# Reshaping an antibody against a bacterial immunity protein

The target was an immunity protein from Gammaproteobacteria: MANMKEVIQNETLEDVLTVFALTSDYKQLDRLYTYSNFDVISSGELFAKYNELFHKGILEDKNGTVVKGTNWVAPKFVTDKKYGF

The starting antibody Fv, with its heavy and light chains each numbered sequentially, was: VH: EVQLLESGGGLVQPGGSLRLSCAASGFTLSDFAMSWVRQAPGKGLEWVSSIYEPENKIYYADSVKGRFTISRDNSKNTLYLQMNSLRAEDTAVYYCARLTVDFSDNPDDLAVWGQGTTVTVSS VL: QAVLTQPASLSASPGASASLTCTLRSGINVGNLIIYWYQQKPGSPPQYLLRYGNDAIKQQGSGVPSRFSGSKDASANAGILLISGLQSEDEADYYCMIIHKNSAVFGGGTKLTVL

In silico complex, binder last:
Amino acid sequence: MANMKEVIQNETLEDVLTVFALTSDYKQLDRLYTYSNFDVISSGELFAKYNELFHKGILEDKNGTVVKGTNWVAPKFVTDKKYGF
Amino acid sequence: EVQLLESGGGLVQPGGSLRLSCAASGFTLSDFAMSWVRQAPGKGLEWVSSIYEPENKIYYADSVKGRFTISRDNSKNTLYLQMNSLRAEDTAVYYCARLTVDFSDNPDDLAVWGQGTTVTVSS
Amino acid sequence: QAVLTQPASLSASPGASASLTCTLRSGINVGNLIIYWYQQKPGSPPQYLLRYGNDAIKQQGSGVPSRFSGSKDASANAGILLISGLQSEDEADYYCMIIHKNSAVFGGGTKLTVL
Repeated sequence: MANMKEVIQNETLEDVLTVFALTSDYKQLDRLYTYSNFDVISSGELFAKYNELFHKGILEDKNGTVVKGTNWVAPKFVTDKKYGF
Repeated sequence: EVQLLESGGGLVQPGGSLRLSCAASGFTLSDFAMSWVRQAPGKGLEWVSSIYEPENKIYYADSVKGRFTISRDNSKNTLYLQMNSLRAEDTAVYYCARLTVDFSDNPDDLAVWGQGTTVTVSS
Repeated sequence: QAVLTQPASLSASPGASASLTCTLRSGINVGNLIIYWYQQKPGSPPQYLLRYGNDAIKQQGSGVPSRFSGSKDASANAGILLISGLQSEDEADYYCMIIHKNSAVFGGGTKLTVL
């Protein structure tokens, strides 16, 4: 299992959310950032970036489930298999 | 029971100093972002300062920068506000608060406010 | 222009609904923010009511009745606190707050009178 603290600290907020919003809800992401990179919480940018990804069509809400949107593209850390996934 | 108890308010002349204390009980103060919020008589709430863990990041309202210093003593589970160069417009009730900044359903992580301590700056 | 603007006062009858607005300054988009709401009764410290980002991302404070709810009016660039089924104990001052650039920013407050 990947070390989420390492991913959160090394990758951009946008790239983390592009991948992990598909499997973690907002409360789970908020908790992960609270413990791993609190600046994202204290700046207020987690909520703003989360909503931006839906607005950009990178993420989509399908009947309460977050899925890949039409503009979804795998971030580099995924295509490079940087963390073994 | 989660509680915050402020102390150290009083009457002081302009240009004077005071140190406010906020004793926390029922939770570990260093696990949470902590804030000072003030309310002038008959006026609204004004955020003064916050201290964030784990990196001990500190932020101030422009109205108090350079004059006020927030700190905490984790061994005493106590938050402080050192107020220097006090002005009449600093007259207020000062609240110690744990403002809810993370999105948690745990009742122990929710916002809590102290009862406040009164600072009066007057000749 | 203040960052957050609230009307100074609002009156409503018992049993009615009150809609308290919190308007953001031009250049700050309400859609990008979580709006926090606090209640303060005379002689008491404020108490957390709820926060609202959107219908999926919101939280009710502990012990806060469900007749208190949050929403947004995107066209007015405003957060909304709705209090339905008004009761006399709802008479209080209500503050909105946002986290903006590592600062907590409060609105000026609305005094709600129930008569």

All structures and binding changes here came from computed predictions of each variant's interface, not from measurements.

## The heavy-chain loops and their light-chain neighbours

Round 1 made two heavy-chain replacements, Y to K at position 59 and F to D at position 103. Heavy Y59 had grazed target D39, while heavy F103 lay against target Y26, K27 and D30, with a backbone hydrogen bond to D30. The modelled interface deteriorated sharply, leaving no reliable pose. A plausible cause was trading an aromatic ring for a negative charge beside target D30, although neither replacement was tested alone.

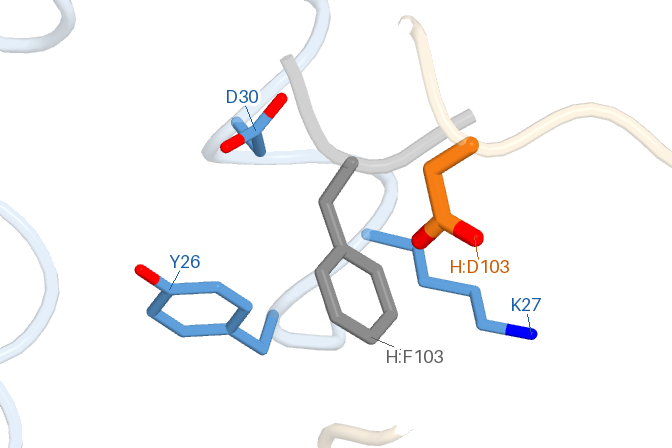
Heavy F to D at position 103 near target Y26, K27 and D30, with the old side chain gray, the new one orange and target residues blue. Dashes in these pictures mark polar contacts in a single prediction; the text counts only contacts that most of the models share.

Round 2 changed heavy Y to T at position 52 and heavy F to T at position 103. The tyrosine had rested on target F38 and S42, the phenylalanine on target Y26, K27 and D30. The variant badly underperformed the starting design in silico and could not be placed with confidence. Threonine was probably too small to stand in for one or both rings.

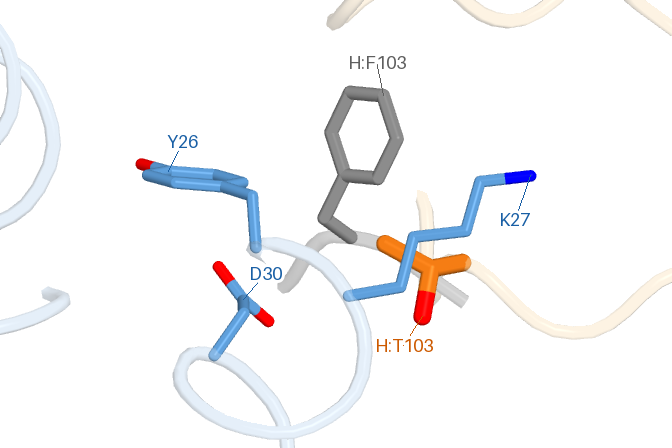
Heavy F to T at position 103, beside target Y26, K27 and D30.

Round 3 combined heavy V to A at position 101, light N to R at position 32 and light I to L at position 57. Heavy V101 had touched target F38, light N32 target A48, and light I57 an aromatic cluster of target Y26, F47 and Y50. The combination was predicted to weaken binding greatly. With no dependable pose, lost packing, added bulk and altered branching all remained possible explanations.

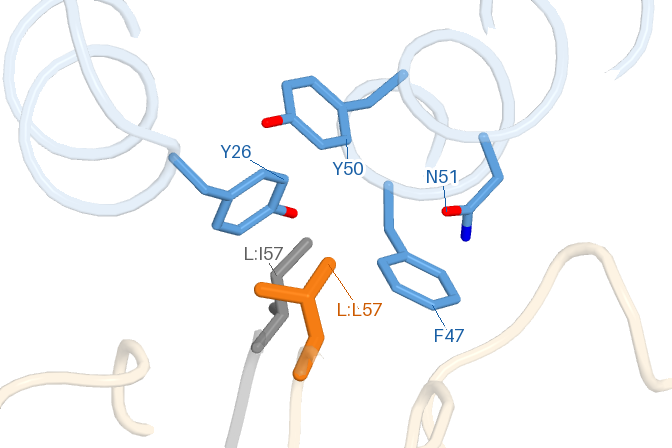
Light I to L at position 57, with target Y26, F47, Y50 and N51.

In round 4, heavy Y to V at position 52 came with light L to M at position 33 and light G to K at position 53. Heavy Y52 had contacted target F38 and S42, and both light-chain residues had skimmed target F47. The modelled interface deteriorated severely, and no convincing complex emerged. The missing ring could have been responsible, as could a long side chain where glycine had none.

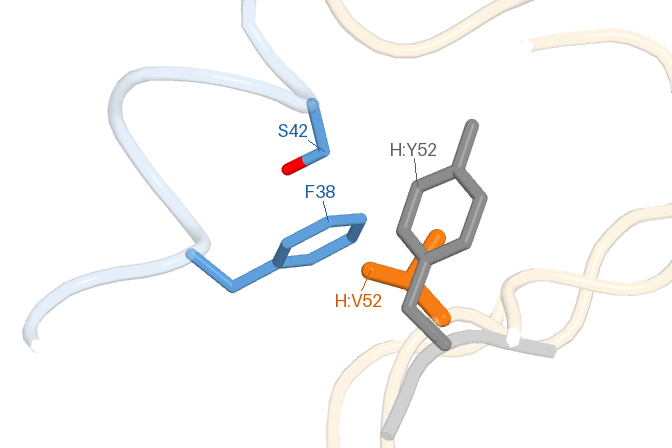
Heavy Y to V at position 52, next to target F38 and S42.

## Heavy position 102 and the surface around target F38

Round 5 paired heavy D to Y at position 102 with light I to F at position 57. The aspartate had leaned on target T34, close to the like charge of target D30, and the isoleucine had sat against target Y26, F47 and Y50. The pair underperformed by a wide margin in silico and gave no trustworthy pose. Any relief from charge repulsion may have been outweighed by the bulk of the new rings.

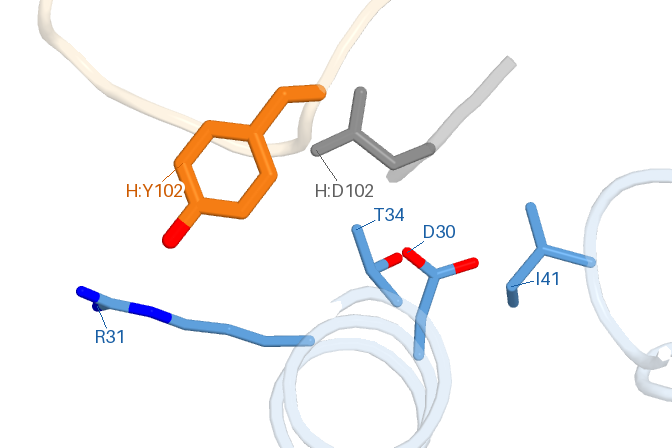
Heavy D to Y at position 102, with target D30, R31, T34 and I41.

Round 6 tried heavy D to R at position 102, again removing the acid near target D30 and T34, along with light I to H at position 99, which had brushed target S42, S43 and G44. The modelled interface improved, making this the best design so far.

Heavy R102 now sat near another like charge, target R31, and light H99 made only faint contact with target residues 41 to 44. Elsewhere, heavy Y59 gained a hydrogen bond to target D39, heavy E55 traded its proximity to that acid for contact with target F38, and light N54 met target F47. Less repulsion between acids may have helped, but neither replacement could be credited alone.

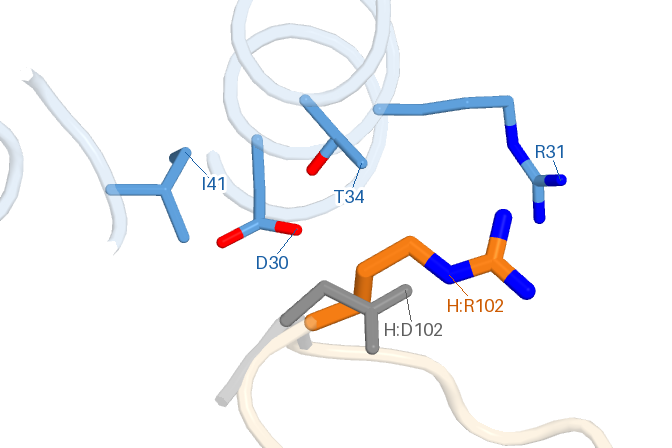
Heavy D to R at position 102, with target D30, R31, T34 and I41.

Building on that design, round 7 changed only heavy Y to F at position 52, whose ring now lay against target T34 and F38. This was predicted to weaken binding. The phenylalanine contacted target F38 and S42, while backbone hydrogen bonds disappeared between heavy F103 and target D30 and between light G31 and target N51. Removing a hydroxyl seemed to have shifted how both chains sat.

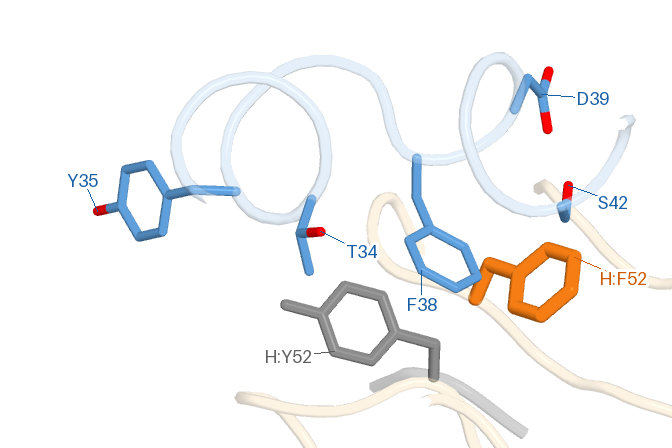
Heavy Y to F at position 52, among target T34, Y35, F38, D39 and S42.

Round 8 introduced heavy K to Y at position 57, heavy V to M at position 101 and light G to F at position 53. Both heavy-chain residues had touched target F38, the lysine also forming a salt bridge with target D39, and the glycine had just reached target F47. In silico, the variant heavily underperformed the best design so far, and its placement was uncertain. Losing the charge pair and crowding the interface were both reasonable suspects.

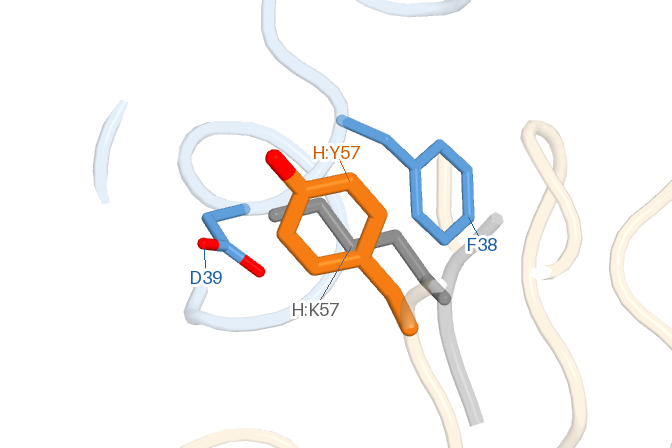
Heavy K to Y at position 57, beside target F38 and D39.

Round 9 made a single replacement, heavy R to G at position 102, where arginine had been close to target R31. It was predicted to strengthen binding and was carried forward. Glycine only grazed target D30, but heavy F32 reached target Y35 and heavy Y52 gained a hydrogen bond to target D39. Relief from repulsion, or a more flexible loop, apparently outweighed losses that included the heavy D105 salt bridge to target K27 and the heavy F103 backbone bond to target D30.

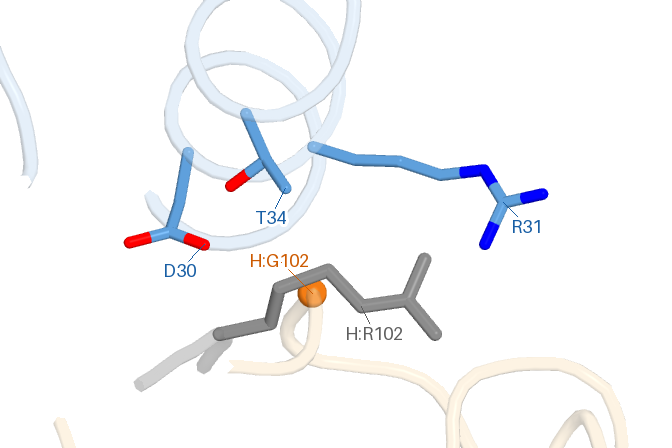
Heavy R to G at position 102, near target D30, R31 and T34.

## The light chain along target D39 to F47

Round 10 changed light N to D at position 102. The asparagine had hydrogen-bonded to the backbone of target D39 and to target S42. The modelled interface deteriorated markedly. Aspartate kept the bonds to target S42 but lost the one to D39, and light H100 lost its backbone bond to target S42. The likely reason was chemical: aspartate resembles asparagine in shape, but its side chain cannot donate a hydrogen bond, and it brought a negative charge close to target D39.

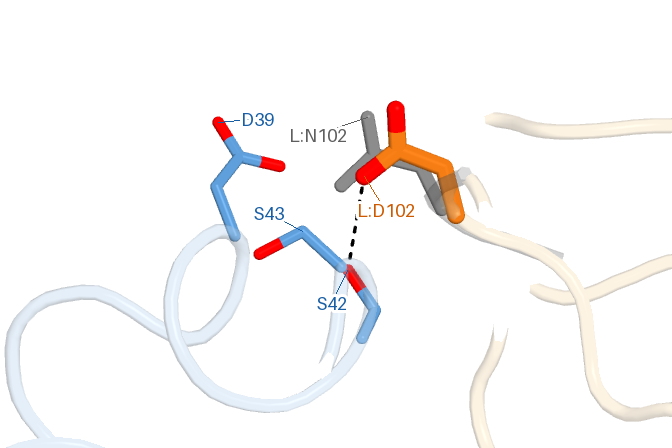
Light N to D at position 102, with target D39, S42 and S43.

Round 11 tested light L to I at position 33, at the fringe of target F47. Predicted binding was essentially unchanged, and leucine stayed. Isoleucine made the same marginal contact, so the branching probably mattered little here.

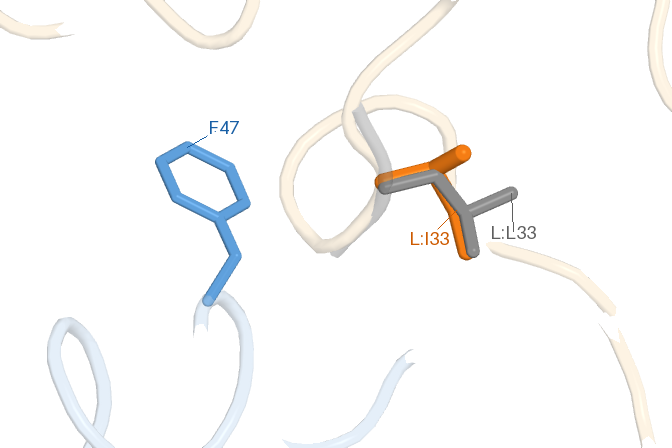
Light L to I at position 33, beside target F47.

Round 12 joined heavy F to V at position 32 with light G to S at position 53. The phenylalanine had rested against target Y35, and the glycine had skimmed target F47. Binding was predicted to weaken substantially, with no credible pose. Valine may have fallen short of target Y35, or the light-chain loop may have needed glycine's backbone freedom.

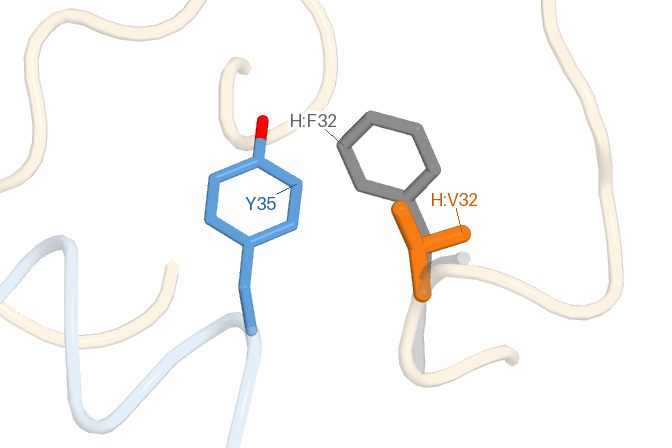
Heavy F to V at position 32, next to target Y35.

## The CDR3 loops and their surroundings

Round 13 brought together heavy V to K at position 101, light G to I at position 31 and light H to T at position 99. By then heavy V101 only brushed target D30, light G31 lightly met target F47 and N51, and light H99 lay against target I41 and S42. The variant greatly underperformed in silico.

Lysine found no stable partner, although light I31 made a backbone hydrogen bond to target N51 and light T99 contacted target S43. Heavy F32 let go of target Y35, and heavy Y52 of target D39, suggesting that the combination had unseated the heavy chain.

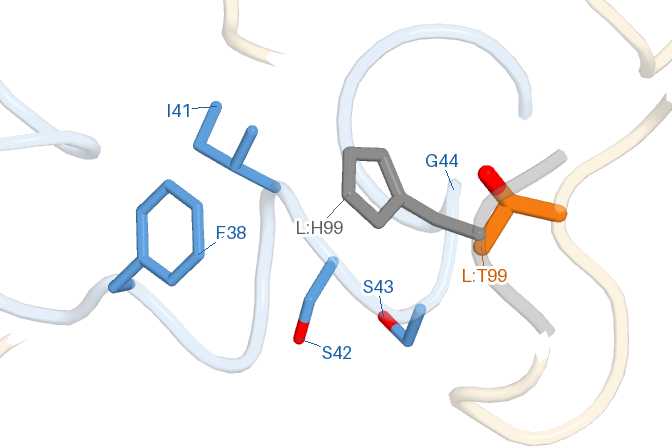
Light H to T at position 99, with target F38, I41, S42, S43 and G44.

Round 14 made the replacements heavy T to I at position 100, which had touched target F38, and light G to W at position 53, on the edge of target F47. The modelled interface deteriorated steeply, and no pose was reliable. Every variant that replaced light G53 had ended this way, hinting that glycine mattered, although other replacements always came along.

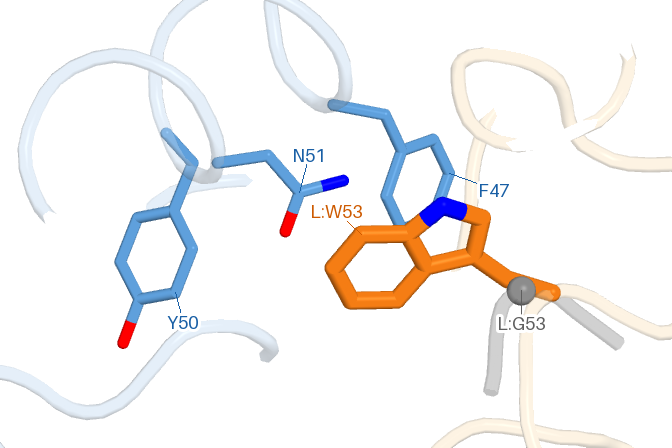
Light G to W at position 53, near target F47, Y50 and N51.

Round 15 changed heavy G to A at position 102 and light N to G at position 102. The glycine had grazed target D30, and the asparagine had hydrogen-bonded to target D39 and S42. The variant performed about level with the best design so far in silico and was not kept. Heavy A102 contacted target R31 and T34, heavy F103 regained its backbone bond to target D30, and light G102 retained only the backbone bond to target S42. Gains and losses may have cancelled.

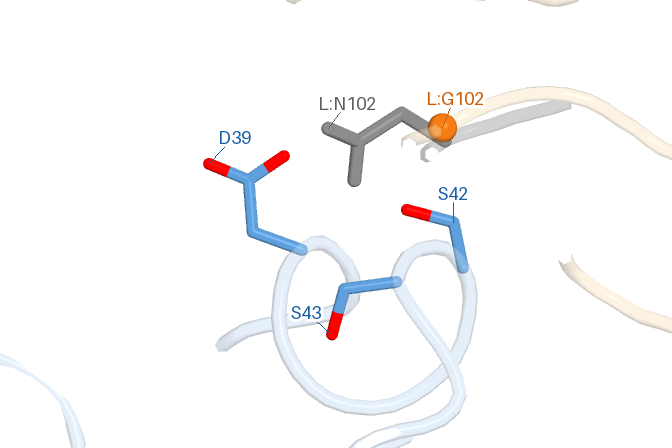
Light N to G at position 102, with target D39, S42 and S43.

Round 16 combined heavy A to Y at position 33, heavy Y to F at position 52 and light H to Y at position 99. Both heavy-chain residues had touched target F38, with heavy Y52 also hydrogen-bonding to target D39 and S42, while light H99 had rested on target I41 and S42. This variant outperformed the best design so far in silico and took its place.

Heavy Y33 lay against target F38, and heavy F52 spanned target T34, Y35 and F38. Heavy P54 and E55 also reached target Y35, which heavy F32 no longer touched, while light Y99 made only glancing contacts. Heavy F52 had underperformed alone in round 7, so its effect probably depended on its surroundings, or the other replacements compensated for it.

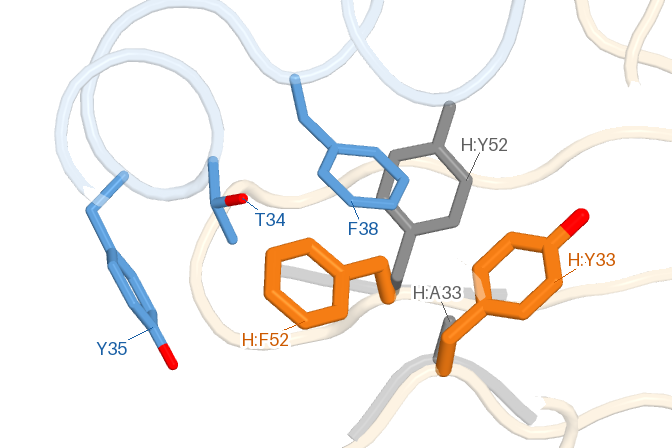
Heavy Y to F at position 52 and heavy A to Y at position 33, with target T34, Y35 and F38.

## The whole interface

The round 16 design was the best overall and far outperformed the start in silico. It differed from the start by heavy Y33, F52 and G102 and light Y99.

Its sequence was: VH: EVQLLESGGGLVQPGGSLRLSCAASGFTLSDFYMSWVRQAPGKGLEWVSSIFEPENKIYYADSVKGRFTISRDNSKNTLYLQMNSLRAEDTAVYYCARLTVGFSDNPDDLAVWGQGTTVTVSS VL: QAVLTQPASLSASPGASASLTCTLRSGINVGNLIIYWYQQKPGSPPQYLLRYGNDAIKQQGSGVPSRFSGSKDASANAGILLISGLQSEDEADYYCMIYHKNSAVFGGGTKLTVL

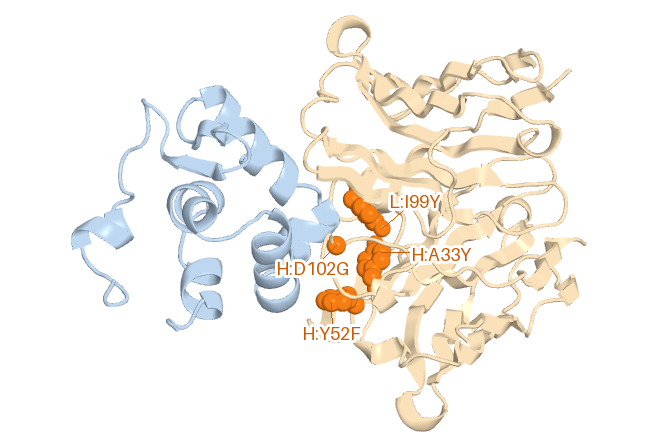
The final complex, with the target pale blue, the binder pale orange and side chains that differ from the start as orange spheres.

The predictions favored a binder that covered the target's exposed aromatic residues with rings and other hydrophobic side chains. Heavy Y33, F52 and V101 gathered around target F38, with heavy F52 extending to target Y35. Heavy F103 covered target Y26, light I34 met target F47, and light I57 fitted against target Y26, F47 and Y50.

Around target D39 and S42, they favored hydrogen-bond donors and a complementary charge, supplied by heavy Y59, light N102 and heavy K57. At heavy position 102, near the opposite charges of target D30 and R31, they favored a small, neutral residue.

The clearest thing to avoid was an acid at light position 102, beside target D39. Removing the ring at heavy position 52 or 103, or replacing heavy V101, light G53 or light I57, also went with large predicted losses, though always in combination with other replacements.